# Interface substitutions in a nanobody designed against a Campylobacter RelE/ParE toxin

The starting design is a 125-residue nanobody (VHH) modelled against a RelE/ParE-family toxin from a Campylobacter toxin-antitoxin system. It lies across the target's N-terminal strand, the following loop and the neighbouring helices.

Target sequence: MVIRRTARFNLELKAVFDFIAKDSPSRAQGFISKLLDAVELLSDNPRLGRAITDDKRELIAKGYVIPYLIDKDAIKLLGIYKANEWEA

Starting design: DVQLVESGGGLVQAGGSLRLSCAASGFTFSDYLMYWGRQAPGKGREWVSGIDDDSSDIAYASSVKGRFTISRDNAKNTLYLQMNNLKPEDTALYYCAKDASPVLTTRLRPFFDYWGQGTQVTVSS

In silico complex, binder last:
């Protein structure tokens, strides 16, 4: 399946990068690369995340939660937020 | 060659409005997520807003939500940012950005590859 990104997912991912990059750009690059490797597993494993609703799931990777939809031939990434902060 | 050329910046009093434009060329504009970012003097870059290929998904930073509106015209290869109720803290160099990969992909790449040169927005109190 292909992955479709949303503006929200990308904006939130860039915020995660920028937060880490203030301390170490190389550490931020490494962290984001590994996070994206985990998200790419959804392409071949669309049900890897836990079910939230009928078609909405969430993947937990590297301390972040990535909600997504399975929509015909695509995985739609909806956002990314810190696993420890449920109210945000 | 990919080019992003911002325009529409200037000096404006607090409470005023500006509309920024970003002319895109050198790639298939309609296949990509597009973004506005800004960098205030002495600060790191911050993301302002993003819009997907068909304008169905739009996101804003909390500091600008309700005041700024992102839009795009795929027929004109142009990205827009309408900025209303401007505040002195909105003073920054505003740039548009293109993501590295098209909106549909099987492999995620480093996010944005290209920024424009930026357009200066200065909000006086």

Numbering is sequential along each chain and follows no antibody scheme. The binder's CDR3 holds target Arg5 through a salt bridge from Asp99 and hydrogen bonds from the backbone of Ser101, Pro102 and Val103. Further along CDR3, Leu108, Phe111 and Phe112 rest on the target's helices. In CDR1, Leu33 covers the target's loop and Tyr35 hydrogen-bonds to target Asn10, while CDR2 aspartates pair with target Arg4.

All structures and changes in binding described here are computational predictions, not measurements. Each mutant is compared with the parent sequence, meaning the best design up to that point.

## 1. p.Asp52Tyr and p.Arg107Tyr

Under p.Asp52Tyr and p.Arg107Tyr, predicted affinity moves downward. Binder Tyr52 lies against target Arg4, Arg5 and Thr6 and hydrogen-bonds to the Arg5 backbone, but forfeits the aspartate's salt bridge to Arg4. Binder position 107 only grazes target Glu40 in either form. Binder Leu33 loses packing on the target's loop, perhaps crowded by Tyr52, although neither substitution is tested alone.

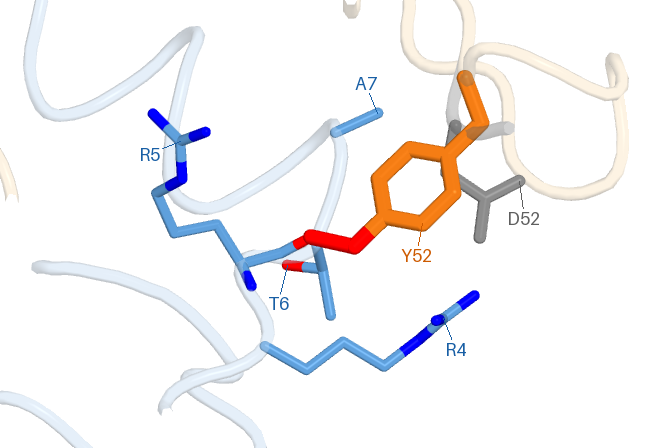
Position of p.Asp52Tyr beside target Arg4, Arg5, Thr6 and Ala7, with the old side chain gray, the new one orange and target residues blue. Dashes in these pictures mark polar contacts in a single prediction; only those that persist from model to model count as bonds in the text.

## 2. p.Gly50Val

In the model, p.Gly50Val appears to impair binding. Valine packs against target Ala7, which glycine hardly reaches, but binder Leu33 and Phe112 lose contact with target Thr6 and Lys14, respectively. The added bulk may hinder close seating.

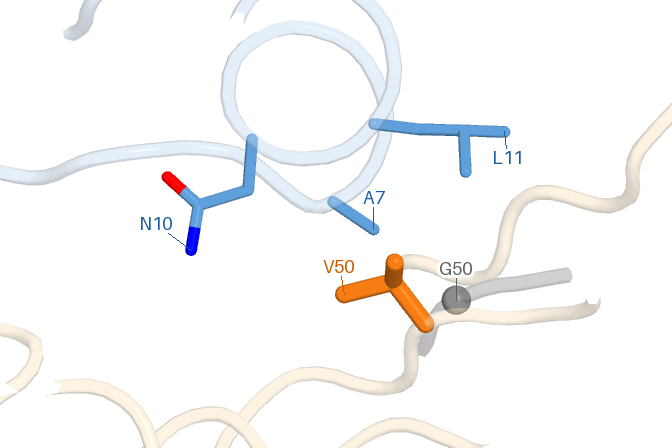
p.Gly50Val beside target Ala7, Asn10 and Leu11.

## 3. p.Leu108Ile

Introduced into CDR3, p.Leu108Ile gives an improved predicted affinity. The residue keeps its backbone hydrogen bond to target Glu40 and its packing against Arg5 and Leu36, while exchanging packing on Val39 and Glu40 for Ile3. Binder Pro110 also reaches target Ile32. Since both side chains are hydrophobic, shape probably explains the gain. This mutant becomes the parent sequence.

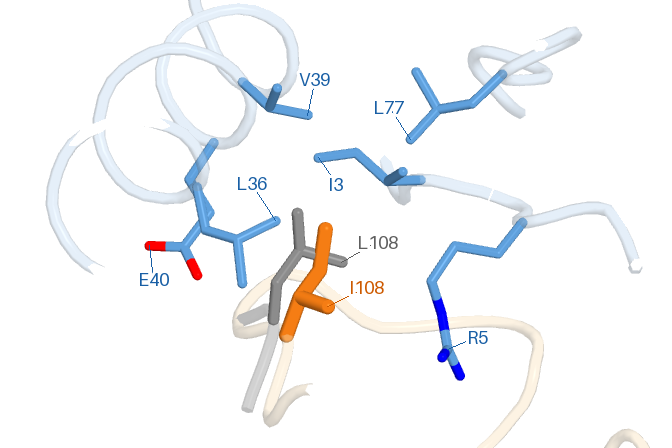
p.Leu108Ile among target Ile3, Arg5, Leu36, Val39 and Glu40.

## 4. p.Arg109Tyr

The substitution p.Arg109Tyr weakens computed affinity for the target. The arginine brushes target Arg5, whereas tyrosine finds no stable partner. Binder Asp57 gains a hydrogen bond to the backbone of target Ala7, so the contacts do not readily explain the decline.

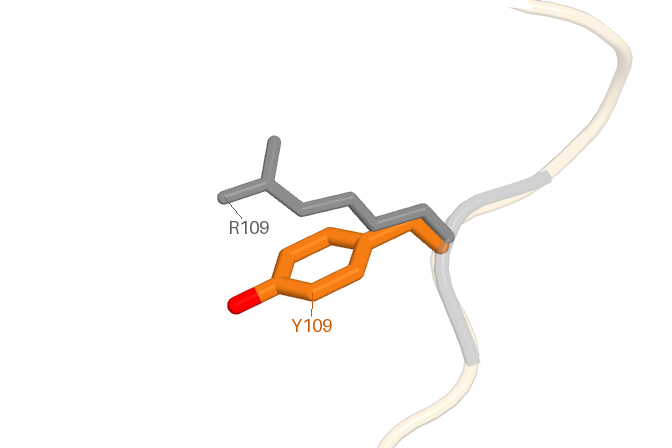
p.Arg109Tyr, with no target residue near enough to draw.

## 5. p.Val103Ile and p.Arg109Tyr

In predicted binding, the mutant carrying p.Val103Ile and p.Arg109Tyr is impaired. Binder Ile103 preserves valine's packing on target Arg4 and its backbone pairing with Arg5. Binder Tyr109 again lacks a partner, and Tyr35 leaves target Leu11. Because p.Arg109Tyr is unfavorable alone in this parent, the isoleucine need not be responsible.

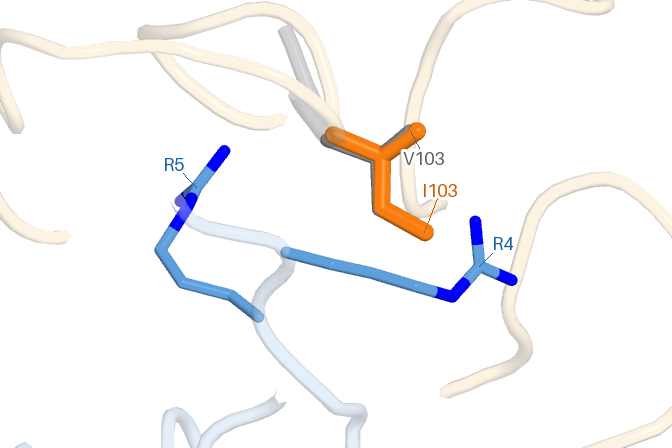
p.Val103Ile beside target Arg4 and Arg5.

## 6. p.Leu33Phe and p.Arg107Pro

Applied together, p.Leu33Phe and p.Arg107Pro are predicted to benefit binding. Binder Phe33 covers target Arg5, Thr6 and Ala7 as leucine does, while Pro107 turns a marginal contact with target Glu40 into packing. The nanobody shifts: its framework Arg45 and Trp47 engage target Asp18, and its Asp52 and Asp53 release target Arg4. A broader aromatic surface or a stiffer CDR3 could account for the gain. Both substitutions are carried forward.

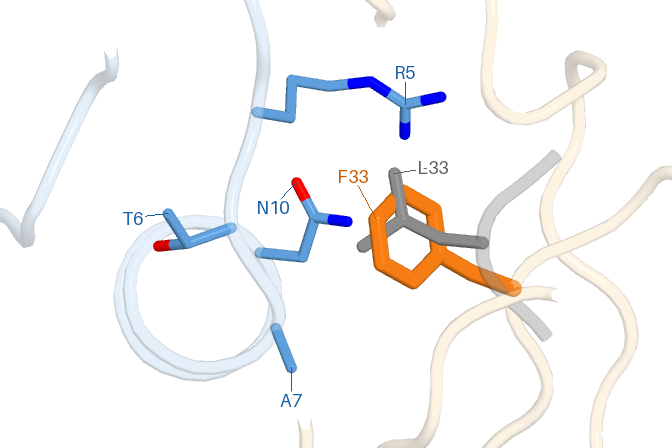
p.Leu33Phe beside target Arg5, Thr6, Ala7 and Asn10.

## 7. p.Thr106Arg, p.Ile108Thr and p.Arg109Tyr

With p.Thr106Arg, p.Ile108Thr and p.Arg109Tyr, modelled affinity moves upward. Where threonine makes only glancing contacts, binder Arg106 runs along a target helix, hydrogen-bonding to Ser33, packing against Leu36 and forming salt bridges with Asp37 and Glu40. Its length and positive charge seem well matched to this acidic patch.

The binder resettles: position 108 loses target Arg5, Pro107 takes up that contact, and Tyr109 now meets target Phe17 and Gln29. The tyrosine's role thus appears to depend on its neighbours. No single substitution can be credited, and all three enter the parent sequence.

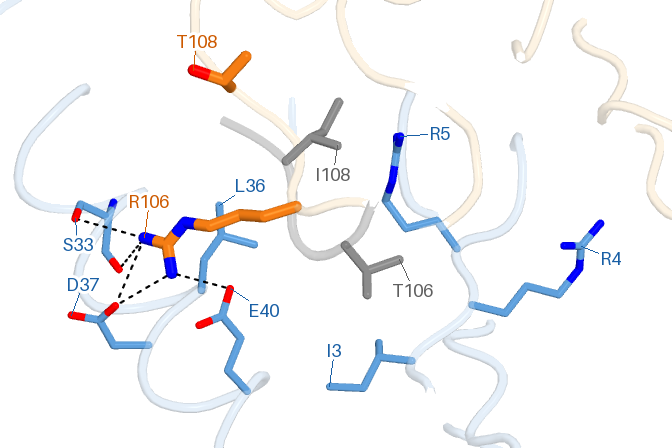
p.Thr106Arg and p.Ile108Thr with target Ile3, Arg5, Ser33, Leu36, Asp37 and Glu40.

## 8. p.Phe112Asp

The substitution p.Phe112Asp appears to impair modelled binding. Phenylalanine rests against target Lys14, but aspartate makes no lasting contact despite its complementary charge. Binder Asp99 switches its salt bridge from target Arg5 to Lys14 and loses its hydrogen bond to Asn10, suggesting that the ring helps position CDR3.

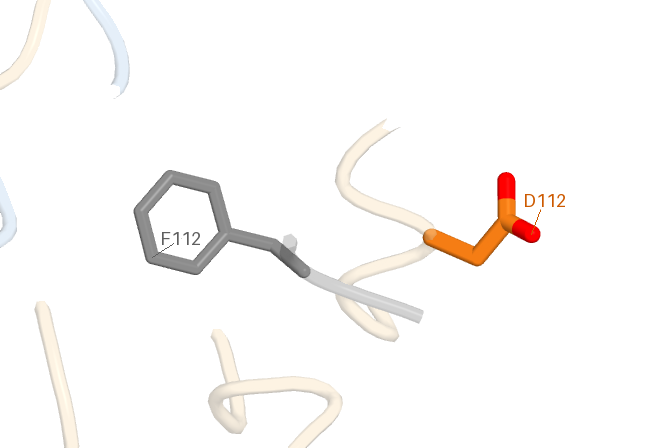
p.Phe112Asp, with the old binder superposed on the new pose and no target residue near enough to draw.

## 9. p.Pro102Gln, p.Arg106Asn and p.Tyr109Phe

Introduced together, p.Pro102Gln, p.Arg106Asn and p.Tyr109Phe compromise predicted affinity. In a shifted pose, binder Gln102 lacks proline's backbone hydrogen bond to target Arg5, and Asn106 abandons the helix for the backbone of target Ile3. Binder Phe109 retains target Phe17 and trades Gln29 for Ile32. The lost arginine salt bridges are a plausible but unisolated cause.

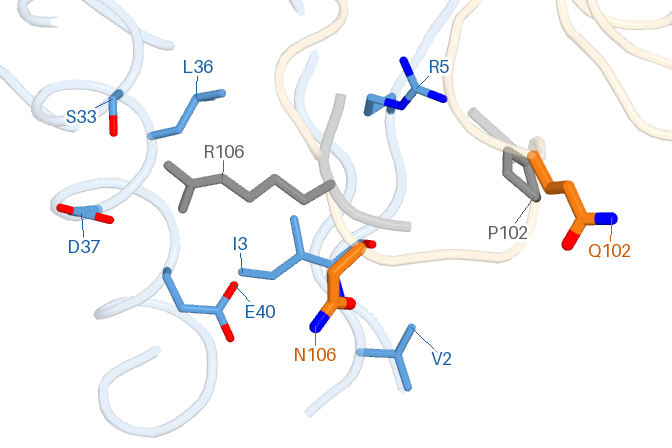
p.Arg106Asn and p.Pro102Gln with target Ile3, Arg5, Ser33, Asp37 and Glu40.

## 10. p.Val103Glu and p.Pro107Met

The pair p.Val103Glu and p.Pro107Met greatly weakens computed affinity. Binder Glu103 gains a salt bridge to target Arg4, and Met107 keeps target Arg5 and Leu36 while exchanging Leu13 for Phe9. However, the binder moves, breaking hydrogen bonds from its Pro102 and Thr105 to target Arg5, and from its Arg106 to the backbone of target Ser33. The new charge pair apparently cannot offset a disturbed loop.

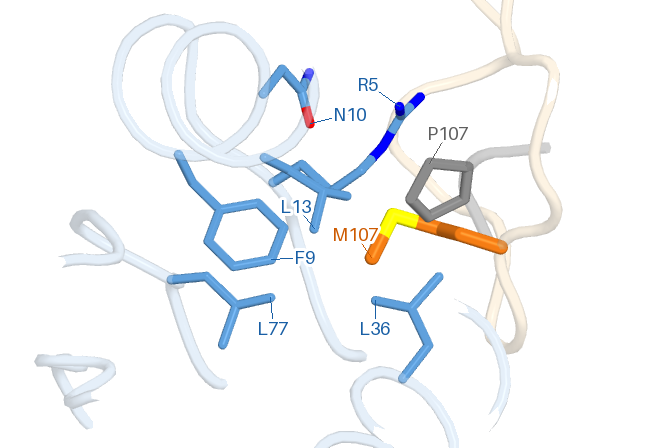
p.Pro107Met among target Arg5, Phe9, Leu13 and Leu36.

## 11. p.Val103Pro

In terms of expected binding, the p.Val103Pro mutant is impaired. Valine skims target Arg5, and proline is similarly peripheral to Ile3, Arg4 and Arg5. These contacts leave the result unexplained, although proline removes a backbone NH and may restrict CDR3 unfavorably.

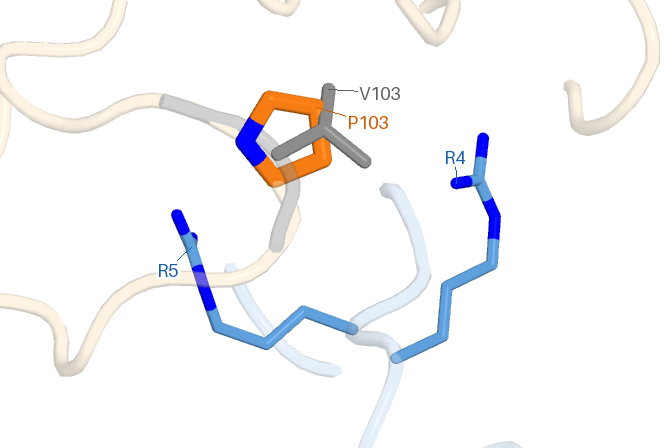
p.Val103Pro beside target Arg4 and Arg5.

## 12. p.Asp57Leu

Applied to CDR2, p.Asp57Leu is predicted to be strongly detrimental to binding. Leucine still touches target Thr6 but cannot reproduce aspartate's hydrogen bond to the Ala7 backbone. Target Ala7 begins a helix, where exposed backbone NH groups commonly suit a carboxylate, which may explain the large penalty.

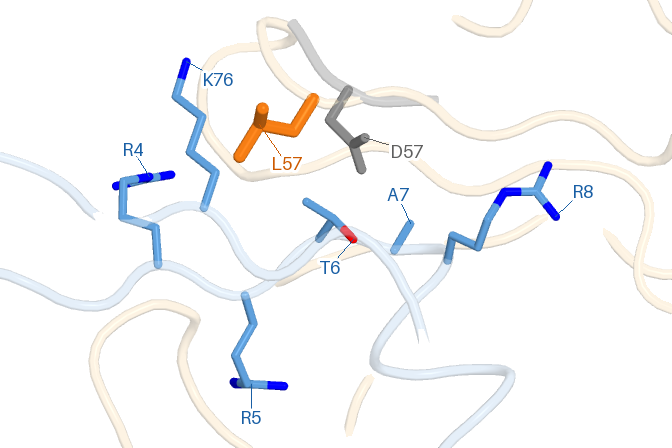
p.Asp57Leu near target Thr6, Ala7 and Arg8.

## 13. p.Ser101Gln, p.Val103Ile and p.Arg106Thr

Under p.Ser101Gln, p.Val103Ile and p.Arg106Thr, predicted affinity falls. The pose changes, binder position 101 loses its backbone hydrogen bond to target Arg5, and position 103 stays marginal. Binder Thr106 merely brushes target Ile3 and Glu40. Loss of the arginine's helix contacts probably contributes, though its share is unknown.

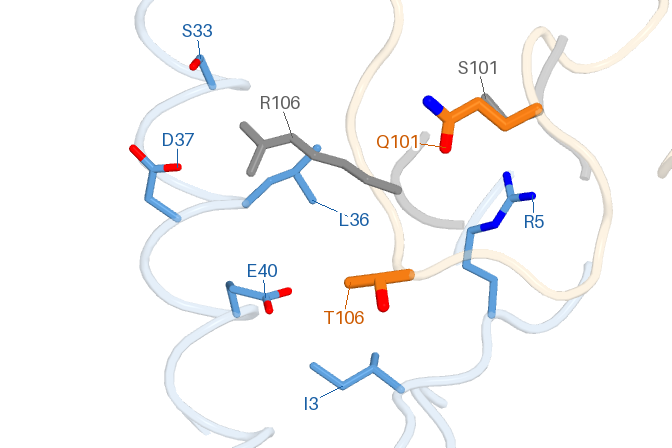
p.Arg106Thr and p.Ser101Gln with target Ile3, Arg5, Ser33, Asp37 and Glu40.

## 14. p.Phe33Asn

In the prediction, p.Phe33Asn appears to impair binding. The ring spans target Arg5, Thr6, Ala7 and Asn10, whereas asparagine packs only against Ala7 and hydrogen-bonds to the Arg5 backbone. In CDR2, Asp52 replaces Asp57 as the partner of the target Ala7 backbone. Broad coverage seems more valuable here than an added polar contact.

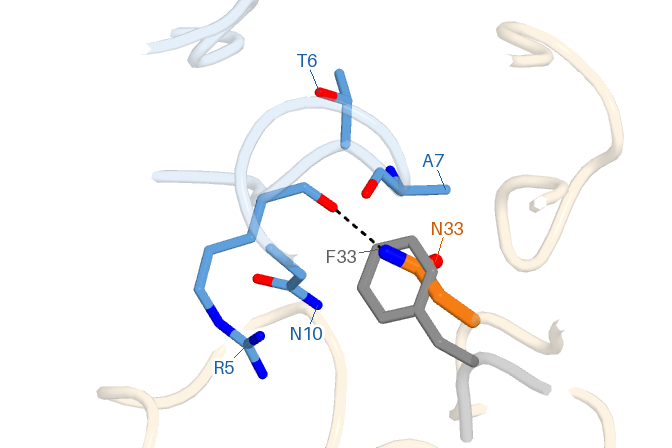
p.Phe33Asn beside target Arg5, Thr6, Ala7 and Asn10.

## 15. p.Val103Ile, p.Arg106Tyr and p.Pro107Leu

Introduced into the parent sequence, p.Val103Ile, p.Arg106Tyr and p.Pro107Leu give a severely compromised predicted affinity. Binder Tyr106 contacts target Ile3 and hydrogen-bonds to Glu40, but cannot form salt bridges. In the altered pose, binder Ile103 has no stable partner, and Leu107 loses proline's close fit against target Arg5, Leu13 and Leu36. Removing charge and rigidity together may compound the cost.

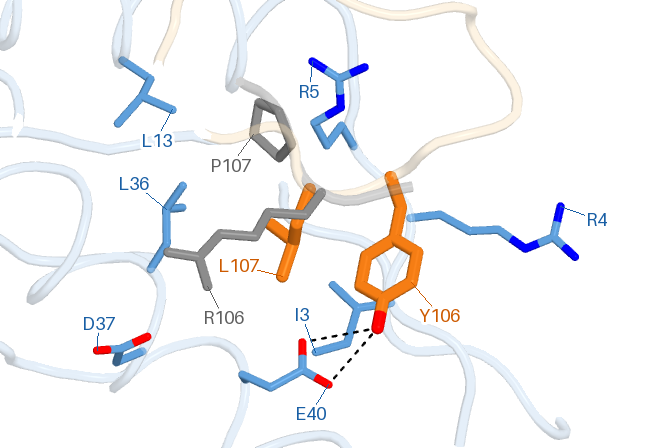
p.Arg106Tyr and p.Pro107Leu with target Ile3, Arg5, Leu13, Leu36, Asp37 and Glu40.

## 16. p.Phe33Glu and p.Tyr35Phe

Combining p.Phe33Glu with p.Tyr35Phe sharply weakens modelled affinity. Binder Glu33 hydrogen-bonds to target Asn10 but no longer covers Arg5 and Thr6. Binder Phe35 rests on target Asn10, Leu11 and Lys14, yet lacks the hydroxyl for tyrosine's hydrogen bond to Asn10. Binder Asp99, Ser101 and Pro102 also lose hydrogen bonds to the target, suggesting that CDR1 supports the placement of CDR3.

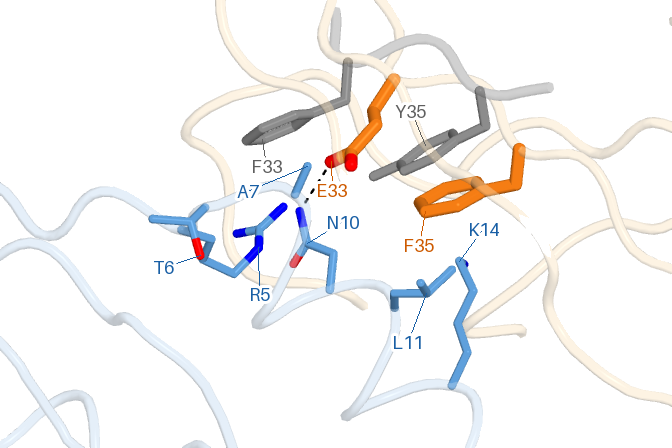
p.Phe33Glu and p.Tyr35Phe with target Arg5, Thr6, Ala7, Asn10, Leu11 and Lys14.

## The resulting design and the target's preferences

The best design is mutant 7, which is predicted to bind far better than the starting design, with a confidently modelled interface. Relative to the start, it carries p.Leu33Phe, p.Thr106Arg, p.Arg107Pro, p.Leu108Thr and p.Arg109Tyr.

Final design: DVQLVESGGGLVQAGGSLRLSCAASGFTFSDYFMYWGRQAPGKGREWVSGIDDDSSDIAYASSVKGRFTISRDNAKNTLYLQMNNLKPEDTALYYCAKDASPVLTRPTYPFFDYWGQGTQVTVSS

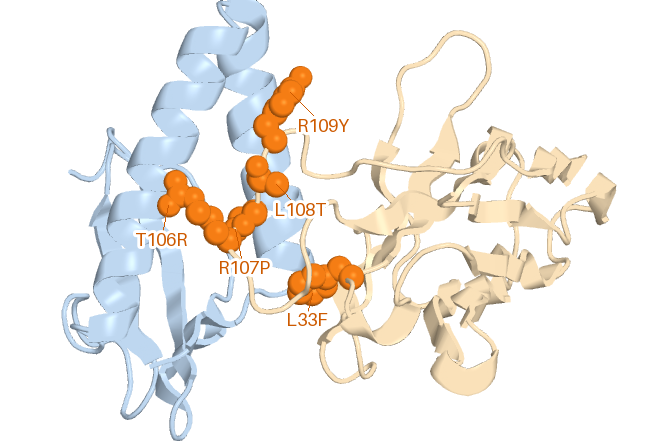
The whole final complex, with the target pale blue, the binder pale orange and side chains that differ from the start as orange spheres.

Around the target's Arg5 loop and Asn10, the predictions favor a broad aromatic side chain at binder position 33, aspartate at 57, and retention of Tyr35 and Asp99. They also favor a CDR3 shape that directs the backbone of positions 101, 102 and 105 toward target Arg5. Against the helices, the preferred combination is a long cationic residue at 106 for target Asp37 and Glu40, proline at 107, and aromatic rings at 109, 111 and 112. Single substitutions support the preferences at 33, 57 and 112, whereas those at 106 and 107 are inferred from combined changes.

The predictions disfavor polar replacements for the binder's rings at 33 and 112, leucine at 57, proline at 103 and, in the starting pose, added bulk at 50. More generally, they favor preserving the hydrogen bonds around target Arg5, Ala7 and Asn10 over acquiring new contacts at their expense.